# Design review: an antibody Fv against a Pseudogymnoascus AA1-like protein

The starting design is an antibody Fv set across the strands and adjoining loops of an AA1-like domain-containing protein from Pseudogymnoascus. Structures and outcomes here come from computational prediction, and none is measured.

Target: MNFLQPIFALLFSITFSHACLTLDGVYTVSGAHSNTISATLNDNGKVTCKFSGTIDQDHYFANCIPTFASYIHRDLTKLAYSNDGREYVIDVKATRDFNNFEIYDRLSARAFCE

Starting design: VH: EVQLVQSGAEVKKPGSSVKVSCKASGGSFNDYTLSWVRQAPGQGLEWMGAIRLRGGTINYAQKFQGRVTITADESTSTAYMELSSLRSEDTAVYYCARTPTTDDLATYWGQGTLVTVSS VL: NFMLTQPHSVSESPGKTVTISCTRSSGSIESAFVQWYQQRPGSAPTTVIYENSKRPSGVPDRFSGSIDSSSNSASLTISGLKTEDEADYYCQSLDFSNKSWVFGGGTKLTVL

Predicted structure:
């Protein structure tokens, strides 16, 4: 009876962290760089889209590699993501944080592929 | 208060071009995305294209690609839409519409410009 | 590209409530915000709802907007109907892949 091996196999987060779309980044709420975003979308280990610059209508759209497109909602609650006509809408989580000079939101999103 | 004033009505012959202007008064010119939308008599609204005034990024509806040109002149706070190779089906009221980049993101519309293409 | 489908016409009596639907043909209604425009005869459109459910300054709170992911649609609801609400109503959303606007076909509201 080797329950440690099944436990280790279950603890190998391959099923939890494998094959997913993630957003990671920062939106600066206040300070000298207020209203700016810096975030990346990672699709199965490959960066496919980046958000950068001041959030306005042009900066709600990500710069993406070919066949990909992404758009983040102005209120930062959702993003839309497509690859070659397959479209996903993903909830965005914002966690407030700060330093001595700026208030910012850490942006994250996660979608399980399949 | 921002107002959008468009150029006057035009009568054109088939095969010619028309250039409609849209002048903003009040507010900053570069704080808008400006769309052109047309409406044929008795029909619905049809988006033609847009320009982001800061940076000049332009997107056209596929239907009008190659016939429509959207430009802007920051010094006069005026945007333009030119439609070439006019046909009778291009008879419509042409609207400019601006979406502010400020807290109130509601779209504001110009008064419209009637373009009649008569054979 | 996707289409936004609206009923051609709706009618209702003054004081009652009407709901105008806007159904997206492909992709998700949640992928971009929905706007609603009112157009009275002979006039330019005006915005009555933006960002799914927000009202511009000056639009009465009897106008409301919502979205429903299960039916892949947006709705404009007008309560306490007045004869001045008689107009054409258009929904609009963004096709983010093409950075283009998509309008619904429009709905004629008659207040009898």
């Amino acid at each position: 009876m080797n329950f440690l091996q099944p436990i280790f196999a279950l603890l190998f987060s391959i099923t939890f962290s494998h094959a997913c779309l993630t957003l990671d980044g920062v939106y600066t709420v206040s300070g000298a760089h207020s209203n700016t975003i810096s975030a990346t979308l990672n699709d199965n280990g490959k960066v496919t889209c980046k958000f950068s610059g001041t959030i306005d209508q042009d900066h709600y759209f990500a710069n993406c590699i070919p066949t990909f497109a992404s758009y983040i909602h102005r209120d930062l609650t959702k993003l839309a993501y497509s690859n070659d006509g397959r479209e996903y809408v993903i909830d965005v989580k914002a966690t407030r944080d700060f330093n001595n000079f700026e208030i910012y939101d850490r942006l994250s999103a996660r979608a399980f592929c399949e | 208060e921002v107002q959008l004033v468009q150029s006057g009505a035009e009568v054109k012959k088939p095969g010619s071009s028309v250039k409609v202007s849209c002048k903003a008064s009040g507010g900053s010119f570069n704080d808008y995305t400006l769309s052109w939308v047309r409406q044929a008599p008795g029909q619905g609204l049809e988006w033609m294209g847009a320009i982001r005034l800061r940076g000049g990024t332009i997107n056209y509806a596929q239907k009008f690609q190659g016939r429509v040109t959207i430009t802007a002149d920051e010094s006069t706070s005026t945007a333009y839409m030119e439609l070439s190779s006019l046909r009778s089906e291009d008879t419509a009221v042409y609207y400019c519409a601006r979406t502010p980049t400020t807290d109130d993101l509601a779209t504001y519309w110009g008064q419209g410009t009637l373009v009649t293409v008569s054979s | 590209n996707f289409m936004l489908t609206q009923p051609h016409s709706v009618s209702e009596s003054p004081g009652k409530t009407v709901t105008i639907s806007c159904t997206r043909s492909s992709g998700s209604i949640e992928s971009a915000f929905v706007q609603w425009y009112q157009q009275r005869p002979g006039s330019a459109p005006t915005t009555v709802i933006y960002e799914n459910s927000k009202r511009p300054s000056g639009v009465p709170d009897r106008f409301s907007g919502s979205i429903d992911s299960s039916s892949n649609s947006a709705s404009l609801t007008i309560s306490g109907l007045k004869t001045e609400d008689e107009a054409d109503y258009y929904c609009q959303s963004l096709d983010f892949s093409n950075k283009s606007w998509v309008f619904g076909g429009g709905t004629k509201l008659t207040v009898l």

Numbering is sequential along each chain. In CDR-L3, VL Phe96 lies on the target strands at Ala69 to Tyr71, Ala80 to Ser82, and Glu87. CDR-L1 meets target His73, Lys78 and Glu87, while VH reaches the target loops at Asp56 to Asp58 and Arg74. Each step is compared with the reference, the best design so far.

## 1. VL Phe33 to Arg and VL Glu51 to Pro

These swaps are predicted to be severely damaging, and the start remains the reference. VL Phe33 rests against target His73, and VL Glu51 grazes target Arg74. The variant cannot be placed reliably, so the cause is an inference: adding a positive charge and removing a negative one near Arg74 may repel the target.

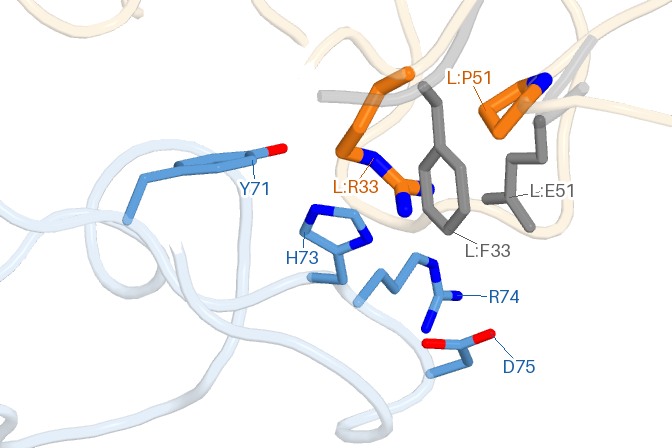
VL Phe33 to Arg and Glu51 to Pro, overlaid on the reference pose near target His73 and Arg74, with old side chains gray, new ones orange and target residues blue. Each close-up shows one of several predicted models, with close polar atoms joined by dashes; the text follows the consensus of the predictions, so the two can differ.

## 2. VH Gly55 to Thr and VL Ser97 to Thr

Predicted affinity is higher, and both swaps enter the reference. VH Gly55 has no lasting contact, whereas Thr55 hydrogen-bonds to target Asp58, a natural partner for a hydroxyl. VL Thr97 gives up serine's hydrogen bond to target Ser82 and only brushes Ala69, Ser82 and Glu87.

Elsewhere, VH Thr99 leaves target Gln57, and VL Glu30 loses its salt bridge to target Lys78. The new bond may outweigh these losses, but neither swap is tested alone.

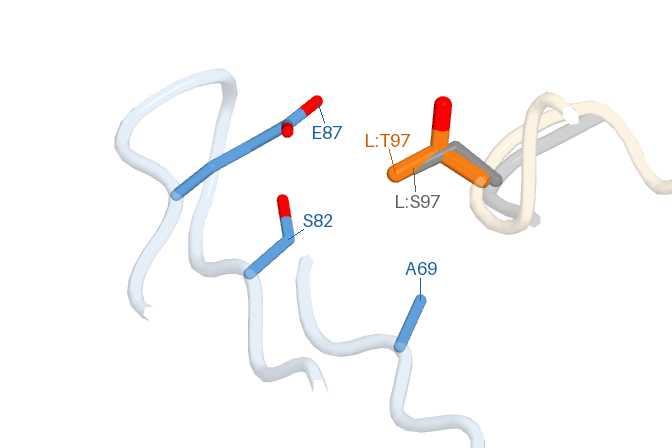
VL Ser97 to Thr beside target Ala69, Ser82 and Glu87.

## 3. VH Thr33 to Tyr and VL Phe96 to Ile

The predicted effect is strongly negative, so neither swap is kept. In the reference, VH Thr33 packs against and hydrogen-bonds to target Gln57, and VL Phe96 spans the strands around target Tyr71 and Ala80. No dependable pose emerges. Isoleucine is hydrophobic but probably cannot cover the same surface as a flat ring, and tyrosine may crowd Gln57.

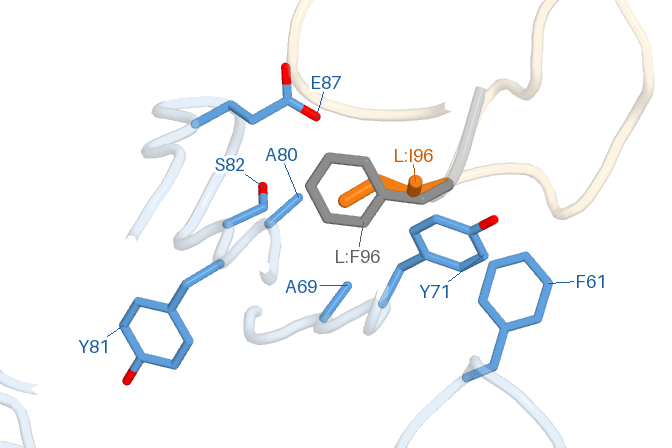
VL Phe96 to Ile among target Ala69, Tyr71, Ala80 and Ser82.

## 4. VL Ser31 to Asn and VL Phe33 to Asn

This pair is predicted to destabilize the complex greatly and is dropped. VL Ser31 has a backbone hydrogen bond with target His73, while VL Phe33 now lies against both His73 and Asp75. The new contacts are uncertain, but a small amide is likely a poor substitute for a ring covering histidine.

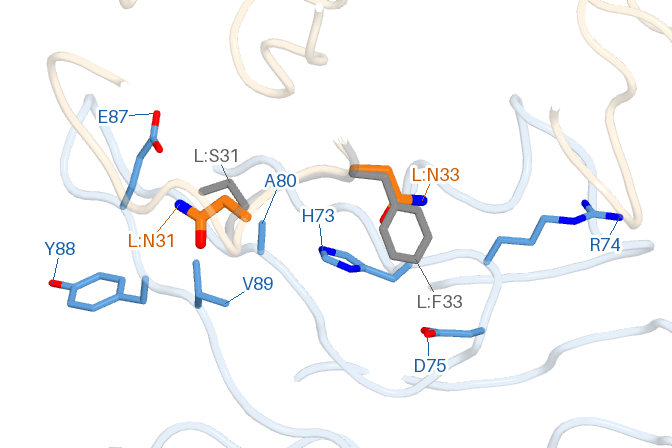
VL Ser31 to Asn and Phe33 to Asn, overlaid on the reference pose near target His73, Asp75 and Glu87.

## 5. VL Ser31 to Phe and VL Phe96 to Arg

Predicted affinity is far lower, and the reference stands. The variant has no trustworthy placement. Arginine would bring charge onto the largely uncharged target patch around Tyr71 that VL Phe96 covers, and a ring at VL 31 might disturb the backbone bond to target His73.

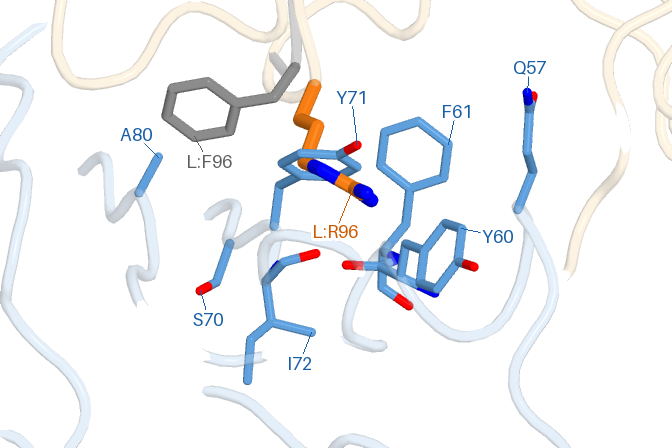
VL Phe96 to Arg, overlaid on the reference pose near target Phe61, Tyr71 and Ala80.

## 6. VL Gly27 to Gln and VL Phe96 to Ile

Together these are predicted to be highly damaging, and both are discarded. VL Gly27 only skims target Glu87, whereas VL Phe96 packs broadly across the strands. As in step 3, isoleucine comes with an unresolved binding mode. The repeat with a different partner points toward loss of the ring, without isolating it.

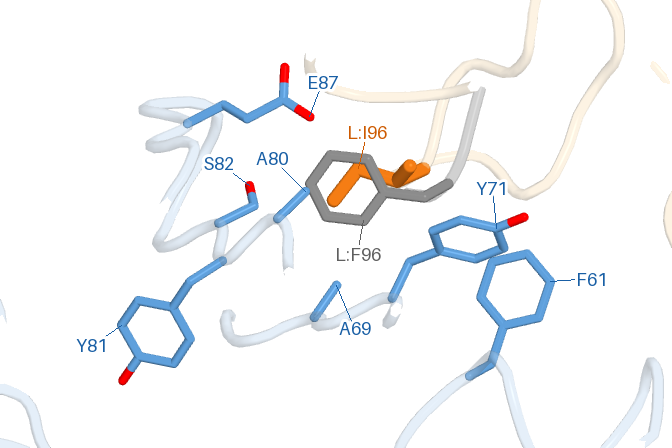
VL Phe96 to Ile with target Tyr71, Tyr81, Ser82 and Glu87.

## 7. VH Asp103 to Gln and VL Phe33 to Asn

A large negative effect is predicted, leaving the reference unchanged. VH Asp103 makes no consistent target contact, while VL Phe33 covers target His73 and Asp75. The variant's pose is unreliable, but Asn33 is shared with step 4, making lost aromatic packing the simpler explanation.

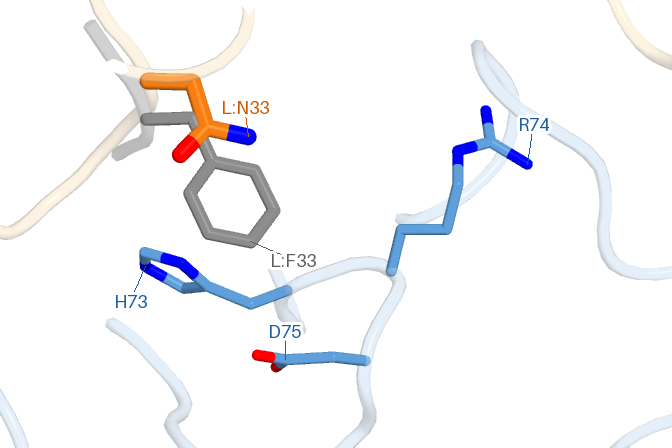
VL Phe33 to Asn beside target His73, Arg74 and Asp75.

## 8. VH Asp103 to Leu and VL Ser31 to Phe

The swaps are predicted to destabilize the complex severely and are set aside. Of the original residues, only VL Ser31 steadily engages the target, at His73. With no credible new pose, two explanations remain open: phenylalanine may not fit there, or VH Asp103 may help shape CDR-H3.

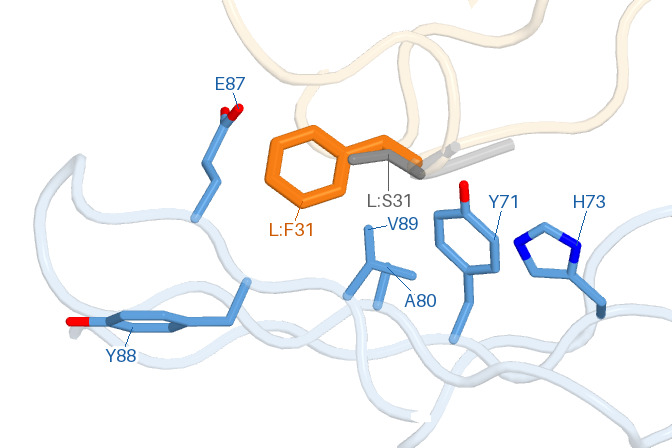
VL Ser31 to Phe near target Tyr71, His73 and Glu87.

## 9. VH Asp103 to Glu and VL Glu30 to Ser

Predicted affinity is much lower, so the reference holds. VL Glu30 has a backbone hydrogen bond with target His73 and leans on Val89. The variant's contacts cannot be assigned, but serine may be too short to reach Val89. The VH swap preserves charge, though its extra length could still matter.

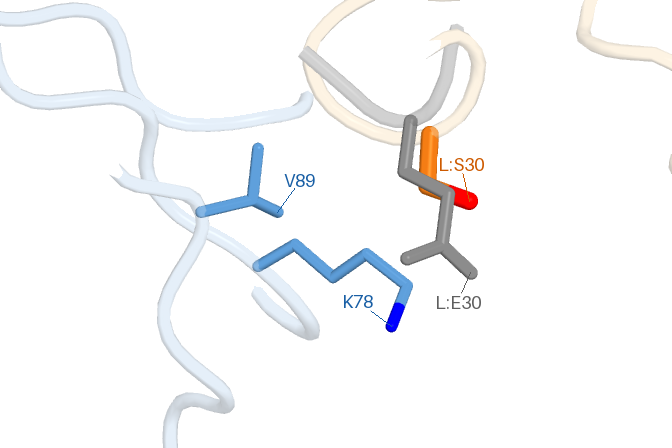
VL Glu30 to Ser, overlaid on the reference pose near target Lys78 and Val89.

## 10. VL Ala32 to Val and VL Phe96 to Asn

This combination is predicted to be very damaging and is not carried forward. VL Ala32 lightly touches target Tyr71 and His73, where valine could be too bulky. Asparagine at VL 96 would surrender the ring's broad hydrophobic contact with the strands. Both readings are tentative, since the variant finds no convincing pose.

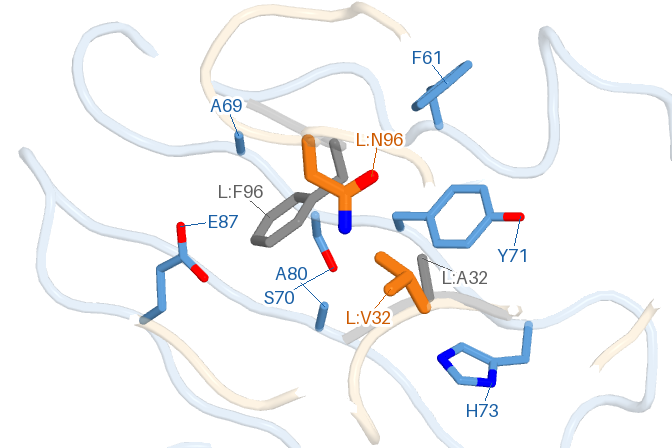
VL Phe96 to Asn and Ala32 to Val, overlaid on the reference pose near target Tyr71, His73 and Ala80.

## 11. VL Leu94 to Thr and VL Lys99 to Met

The predicted effect is sharply negative, and the reference is retained. VL Leu94 sits against target Phe61 and Tyr71, and VL Lys99 also lies along Phe61. The new arrangement is uncertain. Threonine may underfill this aromatic patch, while methionine keeps a long chain but removes a charge.

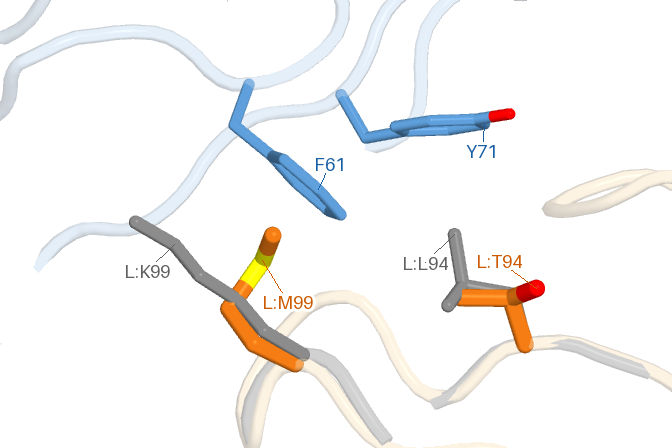
VL Leu94 to Thr and Lys99 to Met, overlaid on the reference pose beside target Phe61 and Tyr71.

## 12. VL Ser31 to Thr and VL Thr97 to Ser

Predicted affinity is lower, and neither swap stays. VL Thr31 keeps the backbone bond to target His73, and VL Ser97 makes the same glancing contacts as threonine. VL Glu30 even regains its salt bridge to target Lys78. The contacts do not explain the decline.

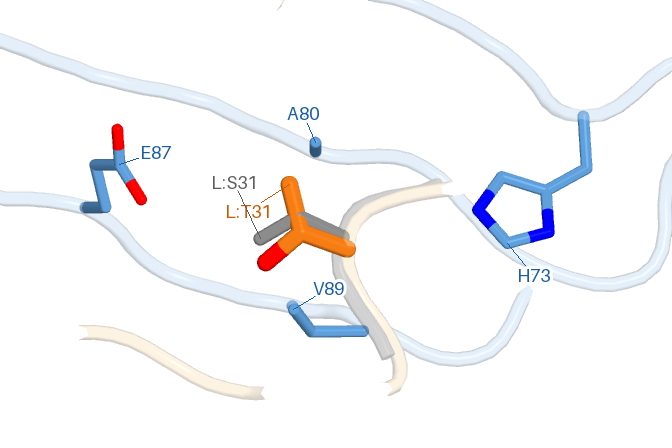
VL Ser31 to Thr near target His73, Glu87 and Val89.

## 13. VH Thr33 to Glu and VH Arg52 to Phe

The pair is predicted to be advantageous and joins the reference. VH Glu33 still packs against target Gln57 but lacks threonine's hydrogen bond. VH Arg52, which forms salt bridges in the start, only rests on target Asp58 before this step. Phe52 covers both Gln57 and Asp58.

Nearby, VH Thr57 gains packing and a hydrogen bond with target Asp58, and VL Glu30 again pairs with target Lys78. A ring may seat this polar loop better than a flexible arginine, although the swaps cannot be credited separately.

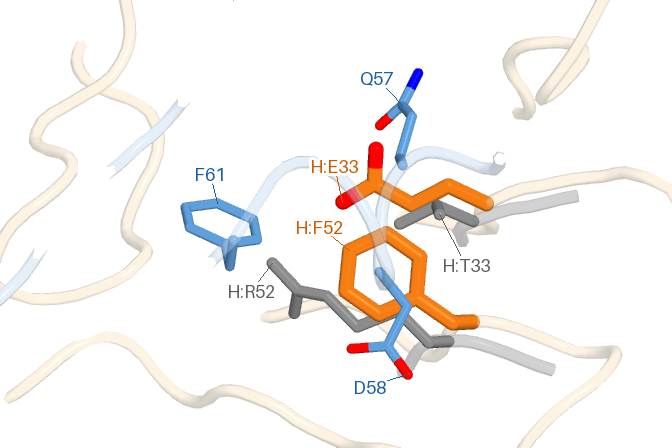
VH Arg52 to Phe and Thr33 to Glu beside target Gln57, Asp58 and Phe61.

## 14. VL Gly27 to Tyr and VL Thr97 to Ile

These swaps are predicted to stabilize the complex, and both are kept. Where glycine hardly reaches target Glu87, VL Tyr27 lies against Arg86 and Glu87. VL Ile97 turns threonine's faint contacts into packing on target Ser82 and Glu87, and VH Thr102 gains contact with target Asp56. Long charged side chains offer hydrocarbon surface too, which either larger binder residue may exploit.

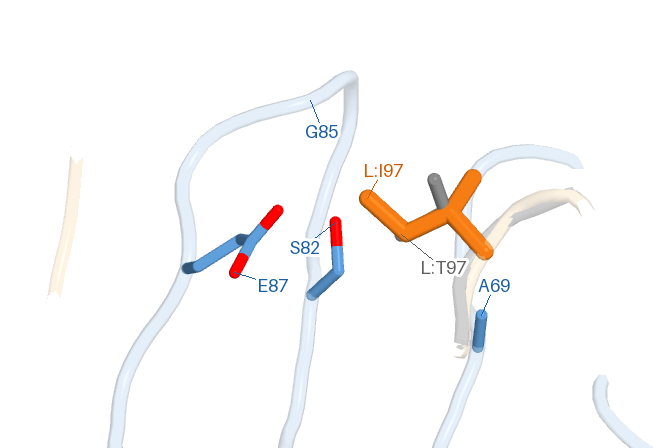
VL Thr97 to Ile beside target Ala69, Ser82, Gly85 and Glu87.

## The resulting design and what the target favors

The step 14 variant is best overall, with far higher predicted affinity than the start and a confidently modelled interface. It carries VH Glu33, Phe52 and Thr55, with VL Tyr27 and Ile97.

Final design: VH: EVQLVQSGAEVKKPGSSVKVSCKASGGSFNDYELSWVRQAPGQGLEWMGAIFLRTGTINYAQKFQGRVTITADESTSTAYMELSSLRSEDTAVYYCARTPTTDDLATYWGQGTLVTVSS VL: NFMLTQPHSVSESPGKTVTISCTRSSYSIESAFVQWYQQRPGSAPTTVIYENSKRPSGVPDRFSGSIDSSSNSASLTISGLKTEDEADYYCQSLDFINKSWVFGGGTKLTVL

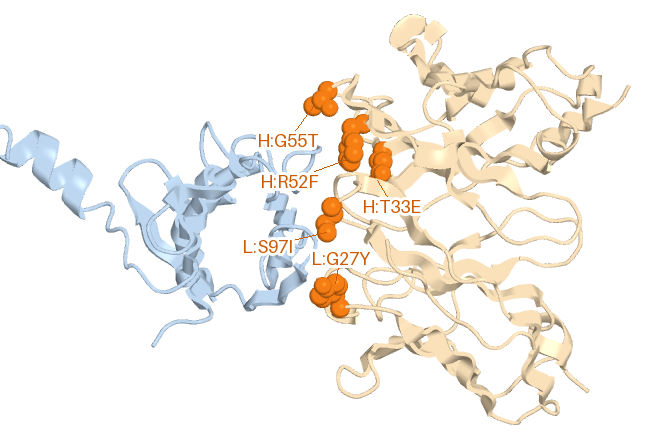
The final complex, with the target pale blue, the binder pale orange and side chains that differ from the start as orange spheres.

The predictions favor a hydrophobic core on VL: Phe96 across the target strands, Leu94 against target Phe61 and Tyr71, and Phe33 over target His73. They also favor retaining VL Lys99 beside Phe61, and VL Glu30 and a small Ser31 with their backbone bonds to His73.

Around target Glu87, larger packing side chains are preferred, as with VL Tyr27 and Ile97. At target Gln57 and Asp58, the favored arrangement is an aromatic VH Phe52 with threonines at VH 55 and 57. VH Glu33 has no clear contact in the final model, and the salt bridge from VL Glu30 to target Lys78 does not track predicted affinity.

The predictions argue against replacing either VL phenylalanine with a nonaromatic residue, enlarging VL Ser31, or shortening VL Glu30 or Leu94. Every variant altering VH Asp103 also fares poorly. Because all swaps come in pairs, these preferences are inferences, with the most repeated support at VL 96, 33 and 31.